# Minibinder edits against the Rothia HicB family protein

Target, HicB family protein from Rothia: MTSTLPRQELYTYRVEWSEDDQEFVGTVAEFPSLSYLAPTSTEAFAGIREVVDDTLEILEEDGREAPEPFSLRSFSGRFNLRVSPQLHRRLVQQAALSHQSLNQYVSQQLEAVA

Starting binder, an 84-residue minibinder: MELPLFEVRGIKIKKISDGKYFANFYVIDLSDPNSEPIIINLHYNRRPGDDTIRVSTWLDEKGDAEELVKKAIEIFLKLIERLQ

In silico complex, binder last:
């Protein structure tokens, strides 16, 4: 049951090979500035978790709130977006050419790049 | 006009293997109490022909950010000397 897990276990971790660094890079979505590089994926994962634990300790000492894990957040699928008038026009024109509503067109394009 | 206020809240340093070190500098922006810590990740590999320091952080490269990274590197190198 997830209710017995520490909250830091619920963060979204990722481990990827970096060709530029010739090492594995551990990252965590909820803390975009954190990373840990290591020669193996196992070490990168352990390292980024240790960095998160250290960060949570510092936040607690400073009385700051830690980010809520994405897995615990509620997402309605609705959000407000402000774009330039020029982009707005291009989106309306492209949606019309595609025989779609603006919302359908934008949603489709966002899904292709997400 | 006021300058940004930064405070180093911690330094975590780890020897990974002979000649290979990792450090995190945790820096708090005192002007923004809701900001996450700025972390400067440093990896050092001291071998014959290879003494690269790699920096992983999301800092603006202008002004105080550049100076902060330079200071972190200086401190890191001094700490490595004491660990050897």

## The site

HicB proteins are typically the antitoxin halves of bacterial toxin-antitoxin pairs. The site combined an acidic helical face (target E50, D54 and D62), greasy helix residues (target V51, I58 and L59), and a strand and loop stretch running from target P32 to P39. Two more target acids, D21 and E23, sat at one edge, and target R64 supplied a positive charge.

The starting binder met this surface mostly with its strands. Binder K14 and K20 formed salt bridges with target E50 and E23, and binder R54 did the same with target D21. Binder F22 packed against target Y36 and V51, while binder Y26 lay against target D54, T55 and I58.

Nothing here was tested in a lab: the structures are computed, and each effect was called from how a structure prediction model scored the interface.

Each mutant below was built on the current lead, meaning the best design up to that point.

## S56L

Binder S56, on strand 4, hydrogen-bonded to target S35 in the starting design. The edit put a larger, greasy leucine there.

All told, the S56L variant was predicted to bind the target more weakly, so the starting design stayed the current lead. The model did not place L56 with confidence. A likely reason is that leucine's side chain cannot hydrogen-bond, so the link to target S35 could not be kept.

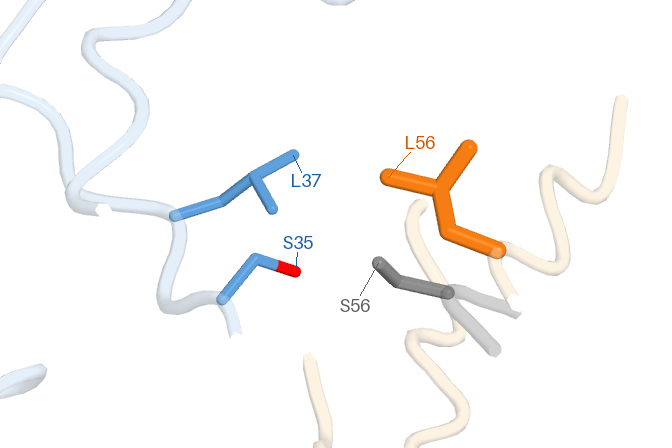
Close-up of S56L near target S35 and L37, with the old side chain in gray, the new one in orange and the target's residues in blue. The close-ups each come from a single predicted structure, whose polar contacts are dashed; only those that persist from model to model count as bonds in the text.

## N24L

Binder N24, on strand 2, only came near target V51. The edit swapped this polar side chain for a hydrophobic one.

Set against the current lead, the N24L variant was a stronger predicted binder, and it became the new lead. L24 packed against target V51, which fits a greasy side chain meeting a greasy neighbor. The pose also shifted: binder Y26 gained a hydrogen bond to target D62 and packing on target L59, and binder I16 now packed on target Y36. In exchange, binder Y26 left target T55, binder P37 left target L59 and binder I39 left target L34.

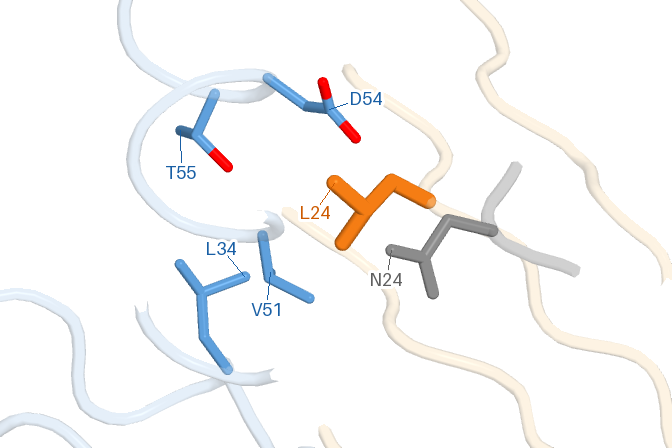
Close-up of N24L with target L34, V51, D54 and T55.

## K12F/H43M/R47H/R54Y

In the current lead, binder K12 on strand 1 formed a salt bridge with target E57 and packed on target I58. Binder H43, on strand 3, hydrogen-bonded to the backbone of target S35 and packed on target L37. Binder R47 was merely close to target D21, whereas binder R54 formed a salt bridge with D21 and packed on target L37.

Carrying K12F/H43M/R47H/R54Y, the binder was predicted to bind far worse than the current lead, which was kept. None of the four new side chains was placed with confidence. Phenylalanine cannot replace lysine's charge opposite target E57, which may have contributed, but the four effects cannot be separated.

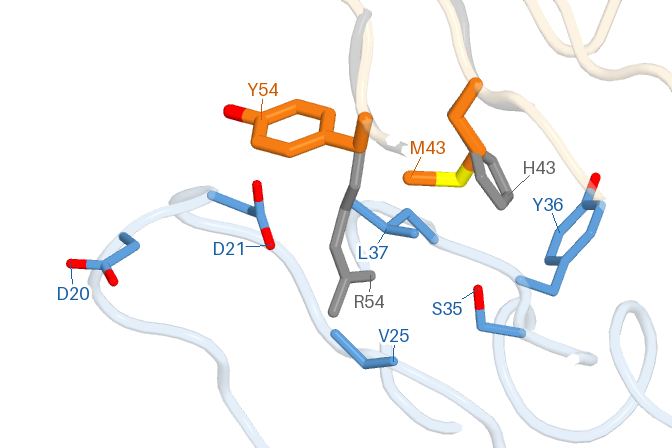
Close-up of R54Y and H43M, laid onto the earlier design's pose, with target D20, D21, V25, S35, Y36 and L37.

## N45R

Binder N45, on strand 3, had no steady contact with the target. The edit introduced a long, positively charged side chain near the target's acidic edge.

N45R yielded a binder that was predicted to grip the target more firmly than the current lead, and it was carried forward. R45 packed on target E23 and formed a salt bridge with it, so the gain probably came from pairing opposite charges. Binder K20 also gained a hydrogen bond to the backbone of target L37.

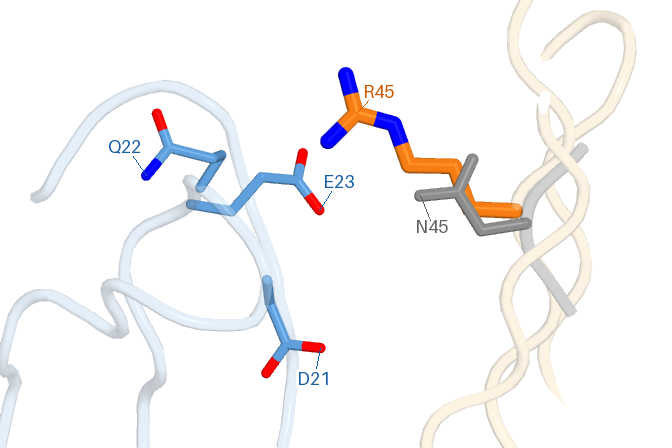
Close-up of N45R with target D21, Q22 and E23.

## L24H/R47Q

Binder L24 now packed on target V51 and I58, and binder R47 hydrogen-bonded to the backbone of target D21. Both edits brought in polar side chains, and R47Q also removed a positive charge.

Under L24H/R47Q, the predicted affinity moved sharply downward, and the current lead stayed. H24 hydrogen-bonded to target T55 but lost the packing on V51 and I58, while Q47 made no steady contact. Elsewhere, binder K12 lost its salt bridge with target D54, and hydrogen bonds from binder K20 and H43 disappeared. Histidine is probably a poor match for the greasy patch that held L24, though R47Q may share the blame.

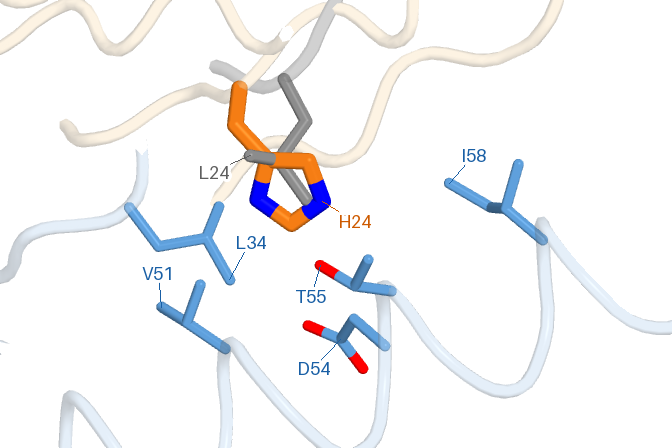
Close-up of L24H with target L34, V51, D54, T55 and I58.

## K12R

Binder K12 formed salt bridges with target D54 and E57 and packed on D54 and I58. The edit kept its positive charge but changed the side chain's shape and length.

K12R seemed to leave the predicted affinity intact, and the current lead was unchanged. R12 bridged target E57 and E61 instead, still packing on target I58. With several acids nearby, either positive side chain could apparently find a partner.

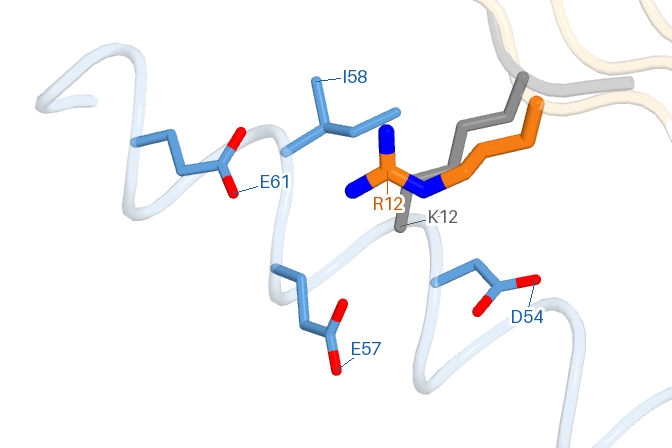
Close-up of K12R with target D54, E57, I58 and E61.

## R45E

Binder R45, introduced by the earlier N45R edit, packed on target E23 and formed a salt bridge with it. The edit reversed its charge.

All told, the R45E variant was predicted to bind the target much more weakly, so R45 was retained. E45 had no steady contact, and the pose shifted. Binder K12 lost its packing on target I58, binder K20 its hydrogen bond to the backbone of target L37, and binder P37 its packing on target R64. Binder W58 did gain packing on target V25 and S35. The likely reason is repulsion between a negative side chain and target E23.

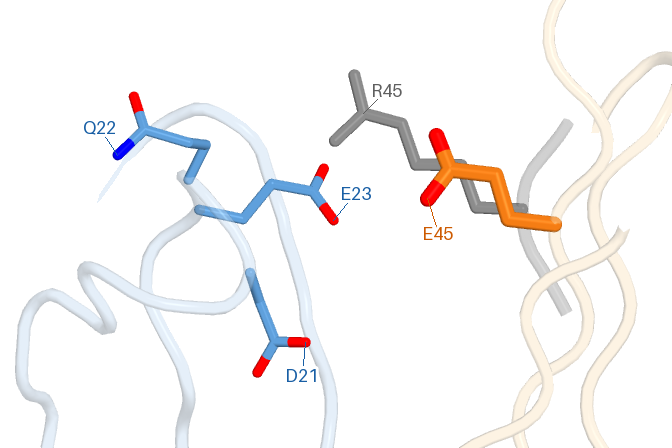
Close-up of R45E with target D21, Q22 and E23.

## K20R/N41S

Binder K20, on strand 2, formed a salt bridge with target E23 and hydrogen-bonded to the backbone of target L37. Binder N41, on strand 3, packed on target L34 and hydrogen-bonded to the backbone of target S35.

Set against the current lead, the K20R/N41S variant was a stronger predicted binder, and it became the new lead. R20 kept both of lysine's interactions. S41 kept its packing on target L34 and hydrogen-bonded to the backbones of target S33 and S35, as well as to S35's side chain. Binder R45 added a salt bridge with target D21, while binder K12 lost its own with target D54. The extra polar contacts may explain the gain, but the two edits were not tested apart.

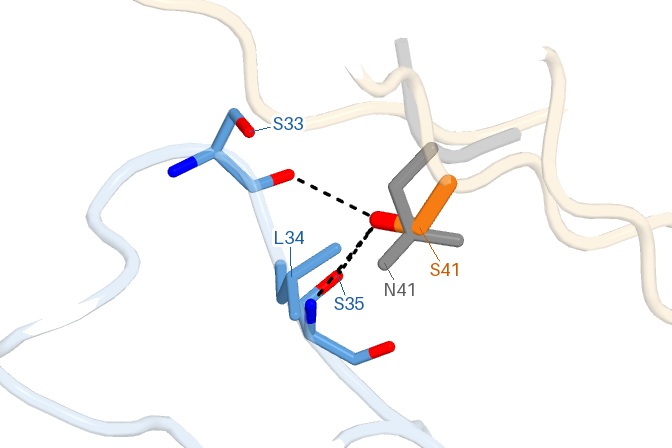
Close-up of N41S with target S33, L34 and S35.

## I16L/S35A/H43N/R45K

Binder I16, on strand 1, was merely near target Y36. The backbone of binder S35 hydrogen-bonded to target R64, and binder H43 packed on target Y36 and L37. Binder R45 had salt bridges with target D21 and E23, a hydrogen bond to the backbone of D21, and packing on D21 and target L37.

Carrying I16L/S35A/H43N/R45K, the binder was predicted to bind far worse than the current lead, which was kept. L16 packed on target Y36, but A35 no longer hydrogen-bonded to target R64, and N43 kept only the packing on target L37. K45 made no steady contact despite its positive charge. The loss of R45's contacts is one plausible cause among four edits.

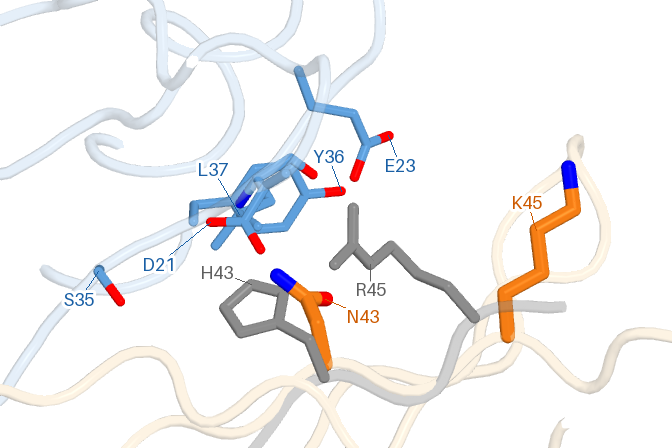
Close-up of R45K and H43N with target D21, E23, S35, Y36 and L37.

## I16L

This mutant took one edit from the previous set and tried it alone. Binder I16 was again merely near target Y36, and leucine is its equally greasy isomer.

I16L yielded a binder that was predicted to grip the target far less firmly than the current lead, which remained in place. L16 actually gained packing on target Y36. Binder Y26 gained a hydrogen bond to target R64, binder R45 lost its packing on target L37, and binder D18 came close to target E23, which has the same charge. These contacts do not clearly explain so large a drop. The result does show that I16L alone could account for much of the previous mutant's loss.

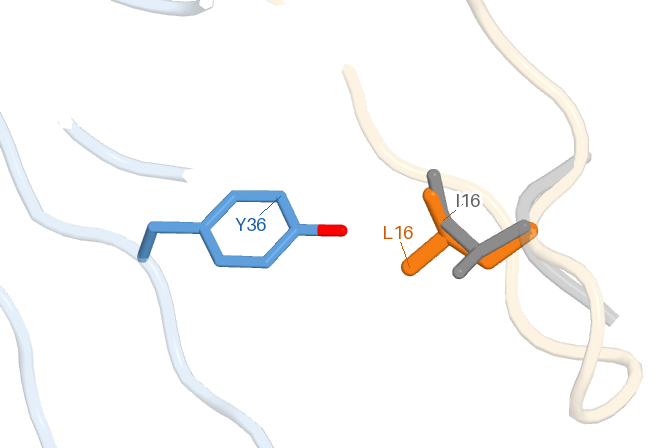
Close-up of I16L with target Y36.

## R82A

Binder R82, on the helix, had no steady contact with the target. The edit removed its charge and most of its side chain.

Under R82A, the predicted affinity did not move, and the current lead stayed as it was. A82 made no steady contact either. Binder R45 lost its packing on target D21 and L37, with no visible cost. A position this remote probably contributes little directly.

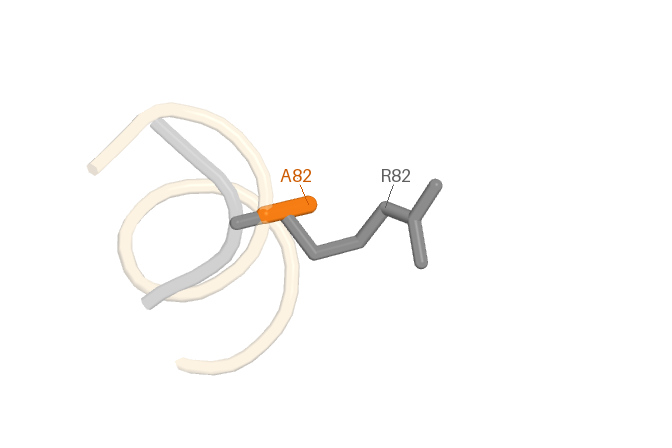
Close-up of R82A, with no target residue near enough to be drawn.

## I40L/H43N/R54H/W58P

Binder I40 had no steady contact. Binder H43 packed on target Y36 and L37, and binder R54 formed a salt bridge with target D21 and hydrogen-bonded to the backbone of target D20. Binder W58, in a loop, packed on target V25 and S35.

I40L/H43N/R54H/W58P seemed to enhance the predicted affinity, and all four edits were carried forward. N43 kept H43's packing and added hydrogen bonds to the backbones of target S35 and L37. P58 packed on target S33, L34 and S35, and L40 came near S33 and L34. H54 lost R54's contacts, binder L24 lost its packing on target V51, and binder R45 let go of target D21. The new contacts along the target's strand may have outweighed those losses, but no single edit can be credited.

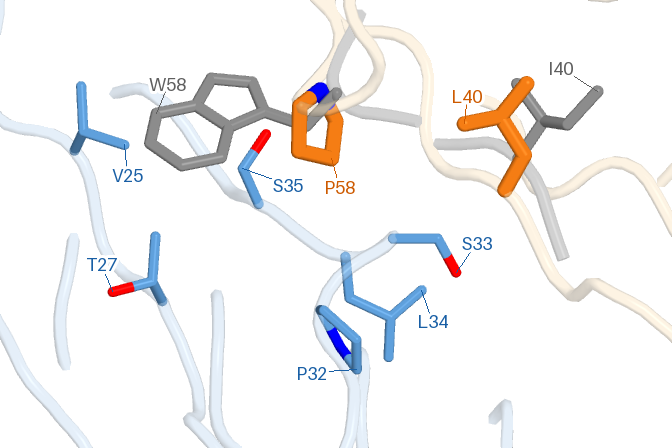
Close-up of W58P and I40L with target V25, T27, P32, S33, L34 and S35.

## I16N/L59I

Binder I16 was still merely near target Y36, and binder L59, in a loop, packed on target S33.

All told, the I16N/L59I variant was predicted to bind the target more weakly, so the current lead stood. N16 hydrogen-bonded to target Y36, but I59 had no steady contact. Binder K14 lost its salt bridge with target D54, which may have hurt, although binder H54 gained contacts with target S35 and L37. The edits' separate effects are unknown.

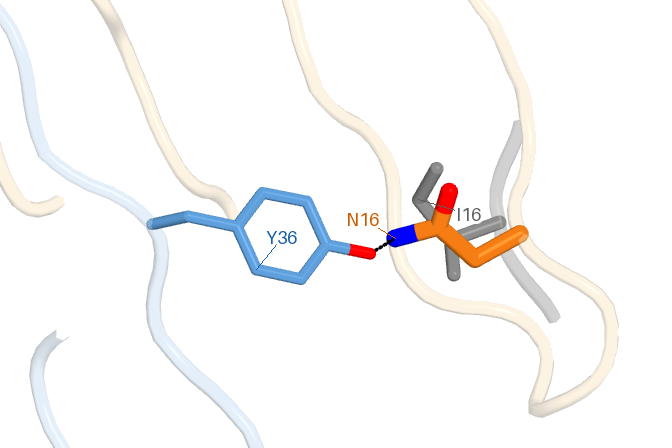
Close-up of I16N with target Y36.

## A23G/L24N/I39L/L40I

Binder A23 had no steady contact, and binder L24 packed on target I58. Binder I39 packed on target T55, I58 and L59, and its backbone hydrogen-bonded to target S33. Binder L40 was near target S33 and L34. Here, L24N restored the starting residue.

Set against the current lead, the A23G/L24N/I39L/L40I variant was a far weaker predicted binder, and it was dropped. N24 only neared target V51, L39 packed on target L34 instead of the helix residues, and G23 and I40 had no steady contacts. Binder S41 also lost its hydrogen bonds with target S33. Less greasy packing on the target's helices is a likely contributor, shared among the edits.

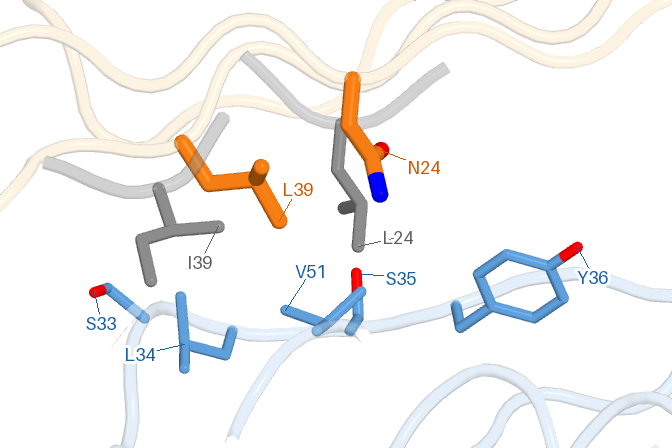
Close-up of I39L and L24N, with the old binder laid onto the new pose, and target S33, L34, S35, Y36 and V51.

## E36P/S56L

Binder E36, in a loop, was merely near target R64. Binder S56 now packed on target L37, without the hydrogen bond to target S35 seen in the starting design.

Carrying E36P/S56L, the binder was predicted to bind like the current lead, which was kept. P36 made no steady contact, while L56 packed on target S33 and S35. Binder N43 gained a hydrogen bond to target S35, but the backbone of binder I39 lost its own to target S33. Gains and losses may have balanced.

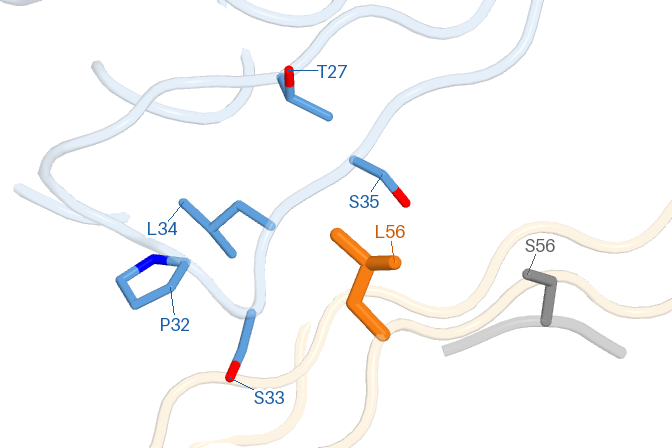
Close-up of S56L, with the old binder laid onto the new pose, and target T27, P32, S33, L34 and S35.

## K14R/R20K/L24Y/R45A

Binder K14 formed a salt bridge with target D54. Binder R20 formed one with target E23 and hydrogen-bonded to the backbone of target L37. Binder L24 packed on target I58, and binder R45 packed on and bridged target E23 while hydrogen-bonding to the backbone of target D21.

K14R/R20K/L24Y/R45A yielded a binder that was predicted to grip the target far less firmly than the current lead, which stayed. R14 bridged target E50 and D54, and K20 kept both of arginine's interactions. Y24 packed on target V51, D54 and I58 and hydrogen-bonded to D54. A45 had no steady contact. The lost charge pairing with target E23 is the clearest suspect, but the edits were not separated.

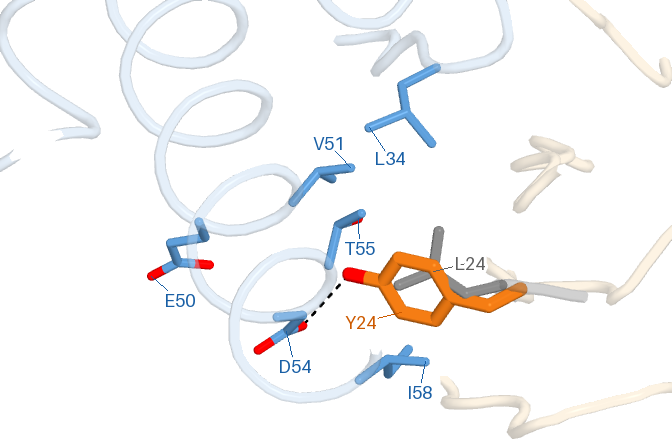
Close-up of L24Y with target L34, E50, V51, D54, T55 and I58.

## S56L/A65G

Binder S56 packed on target L37, and binder A65, in a loop, had no steady contact.

Under S56L/A65G, the predicted affinity did not move, and the current lead was retained. L56 again packed on target S33 and S35, and G65 touched nothing steadily. Binder N43 and H54 gained hydrogen bonds to target S35, whereas binder P58 lost its packing on target S33 and L34. As with E36P/S56L, new contacts may have offset lost ones.

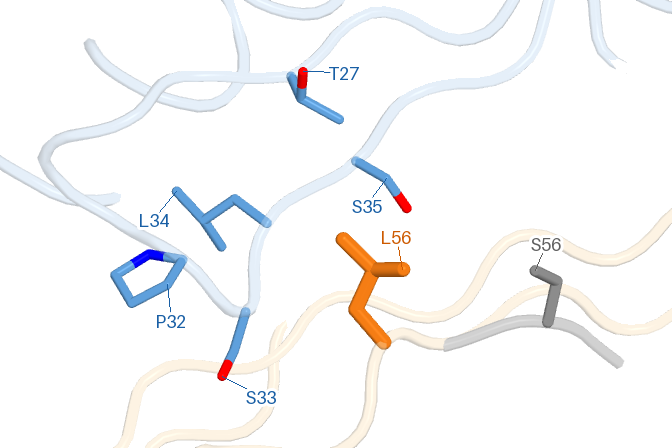
Close-up of S56L, with the old binder laid onto the new pose, and target T27, P32, S33, L34 and S35.

## N34E

Binder N34, in a loop, had no steady contact. The edit added a negative charge.

N34E seemed to leave the predicted affinity intact, and the current lead did not change. E34 made no steady contact either, which probably explains the lack of effect.

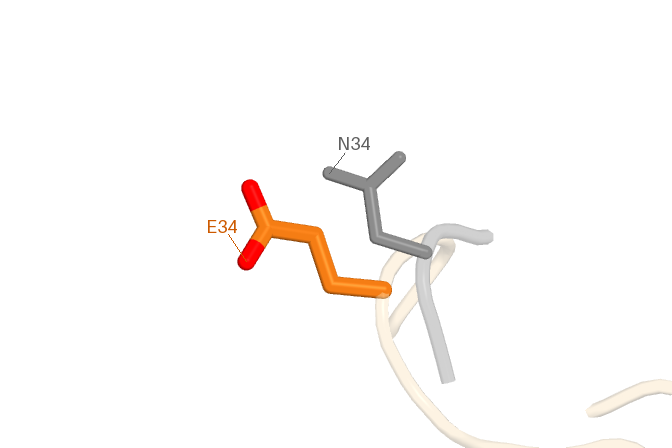
Close-up of N34E, with no target residue near enough to be drawn.

## The best design

The best design overall was the I40L/H43N/R54H/W58P mutant, which also carried N24L, N45R and K20R/N41S. It was predicted to bind far better than the starting design.

Final binder: MELPLFEVRGIKIKKISDGRYFALFYVIDLSDPNSEPIILSLNYRRRPGDDTIHVSTPLDEKGDAEELVKKAIEIFLKLIERLQ

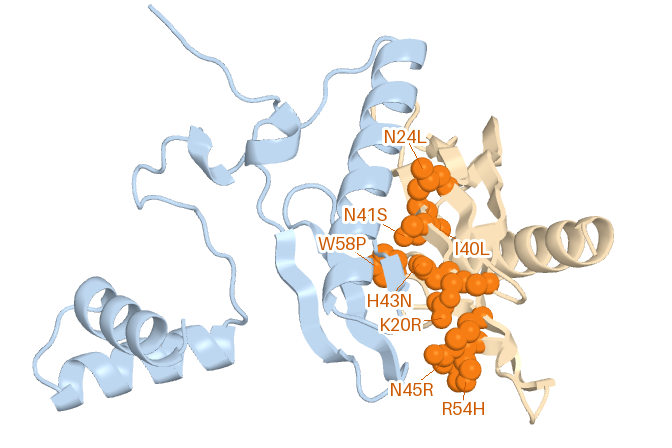
The whole final complex, with the target in pale blue, the binder in pale orange and the side chains that differ from the start as orange spheres.

## What this target wants from a binder

The predictions favored an arginine at binder position 45, facing target E23 and D21. Adding it helped and reversing its charge hurt badly, each as a lone edit. Lysine and alanine there appeared only in losing combinations. Binder positions 12, 14 and 20 also met target acids with positive side chains; at 12, lysine and arginine were predicted to be equivalent.

Binder position 24 favored leucine against target V51 and I58. Asparagine was weaker in the starting design, and the later sets with histidine, asparagine or tyrosine all lost, though other edits came with them. Binder F22, Y26 and I39 supplied more of the greasy or aromatic contact. Isoleucine was best kept at position 16, where leucine alone was costly for reasons the contacts leave unclear.

Along target S33 to L37, the final design used small polar side chains at binder positions 41 and 43, with proline at 58. These arrived in combinations, so their individual value is unproven. Position 56 depended on context: leucine hurt in the starting design but was tolerated in the later lead.

The predictions therefore favor keeping positive charge opposite the target's acids and greasy side chains against its helices, and avoiding negative charge near target E23. Positions 34 and 82, which lie away from the target, appear free to vary.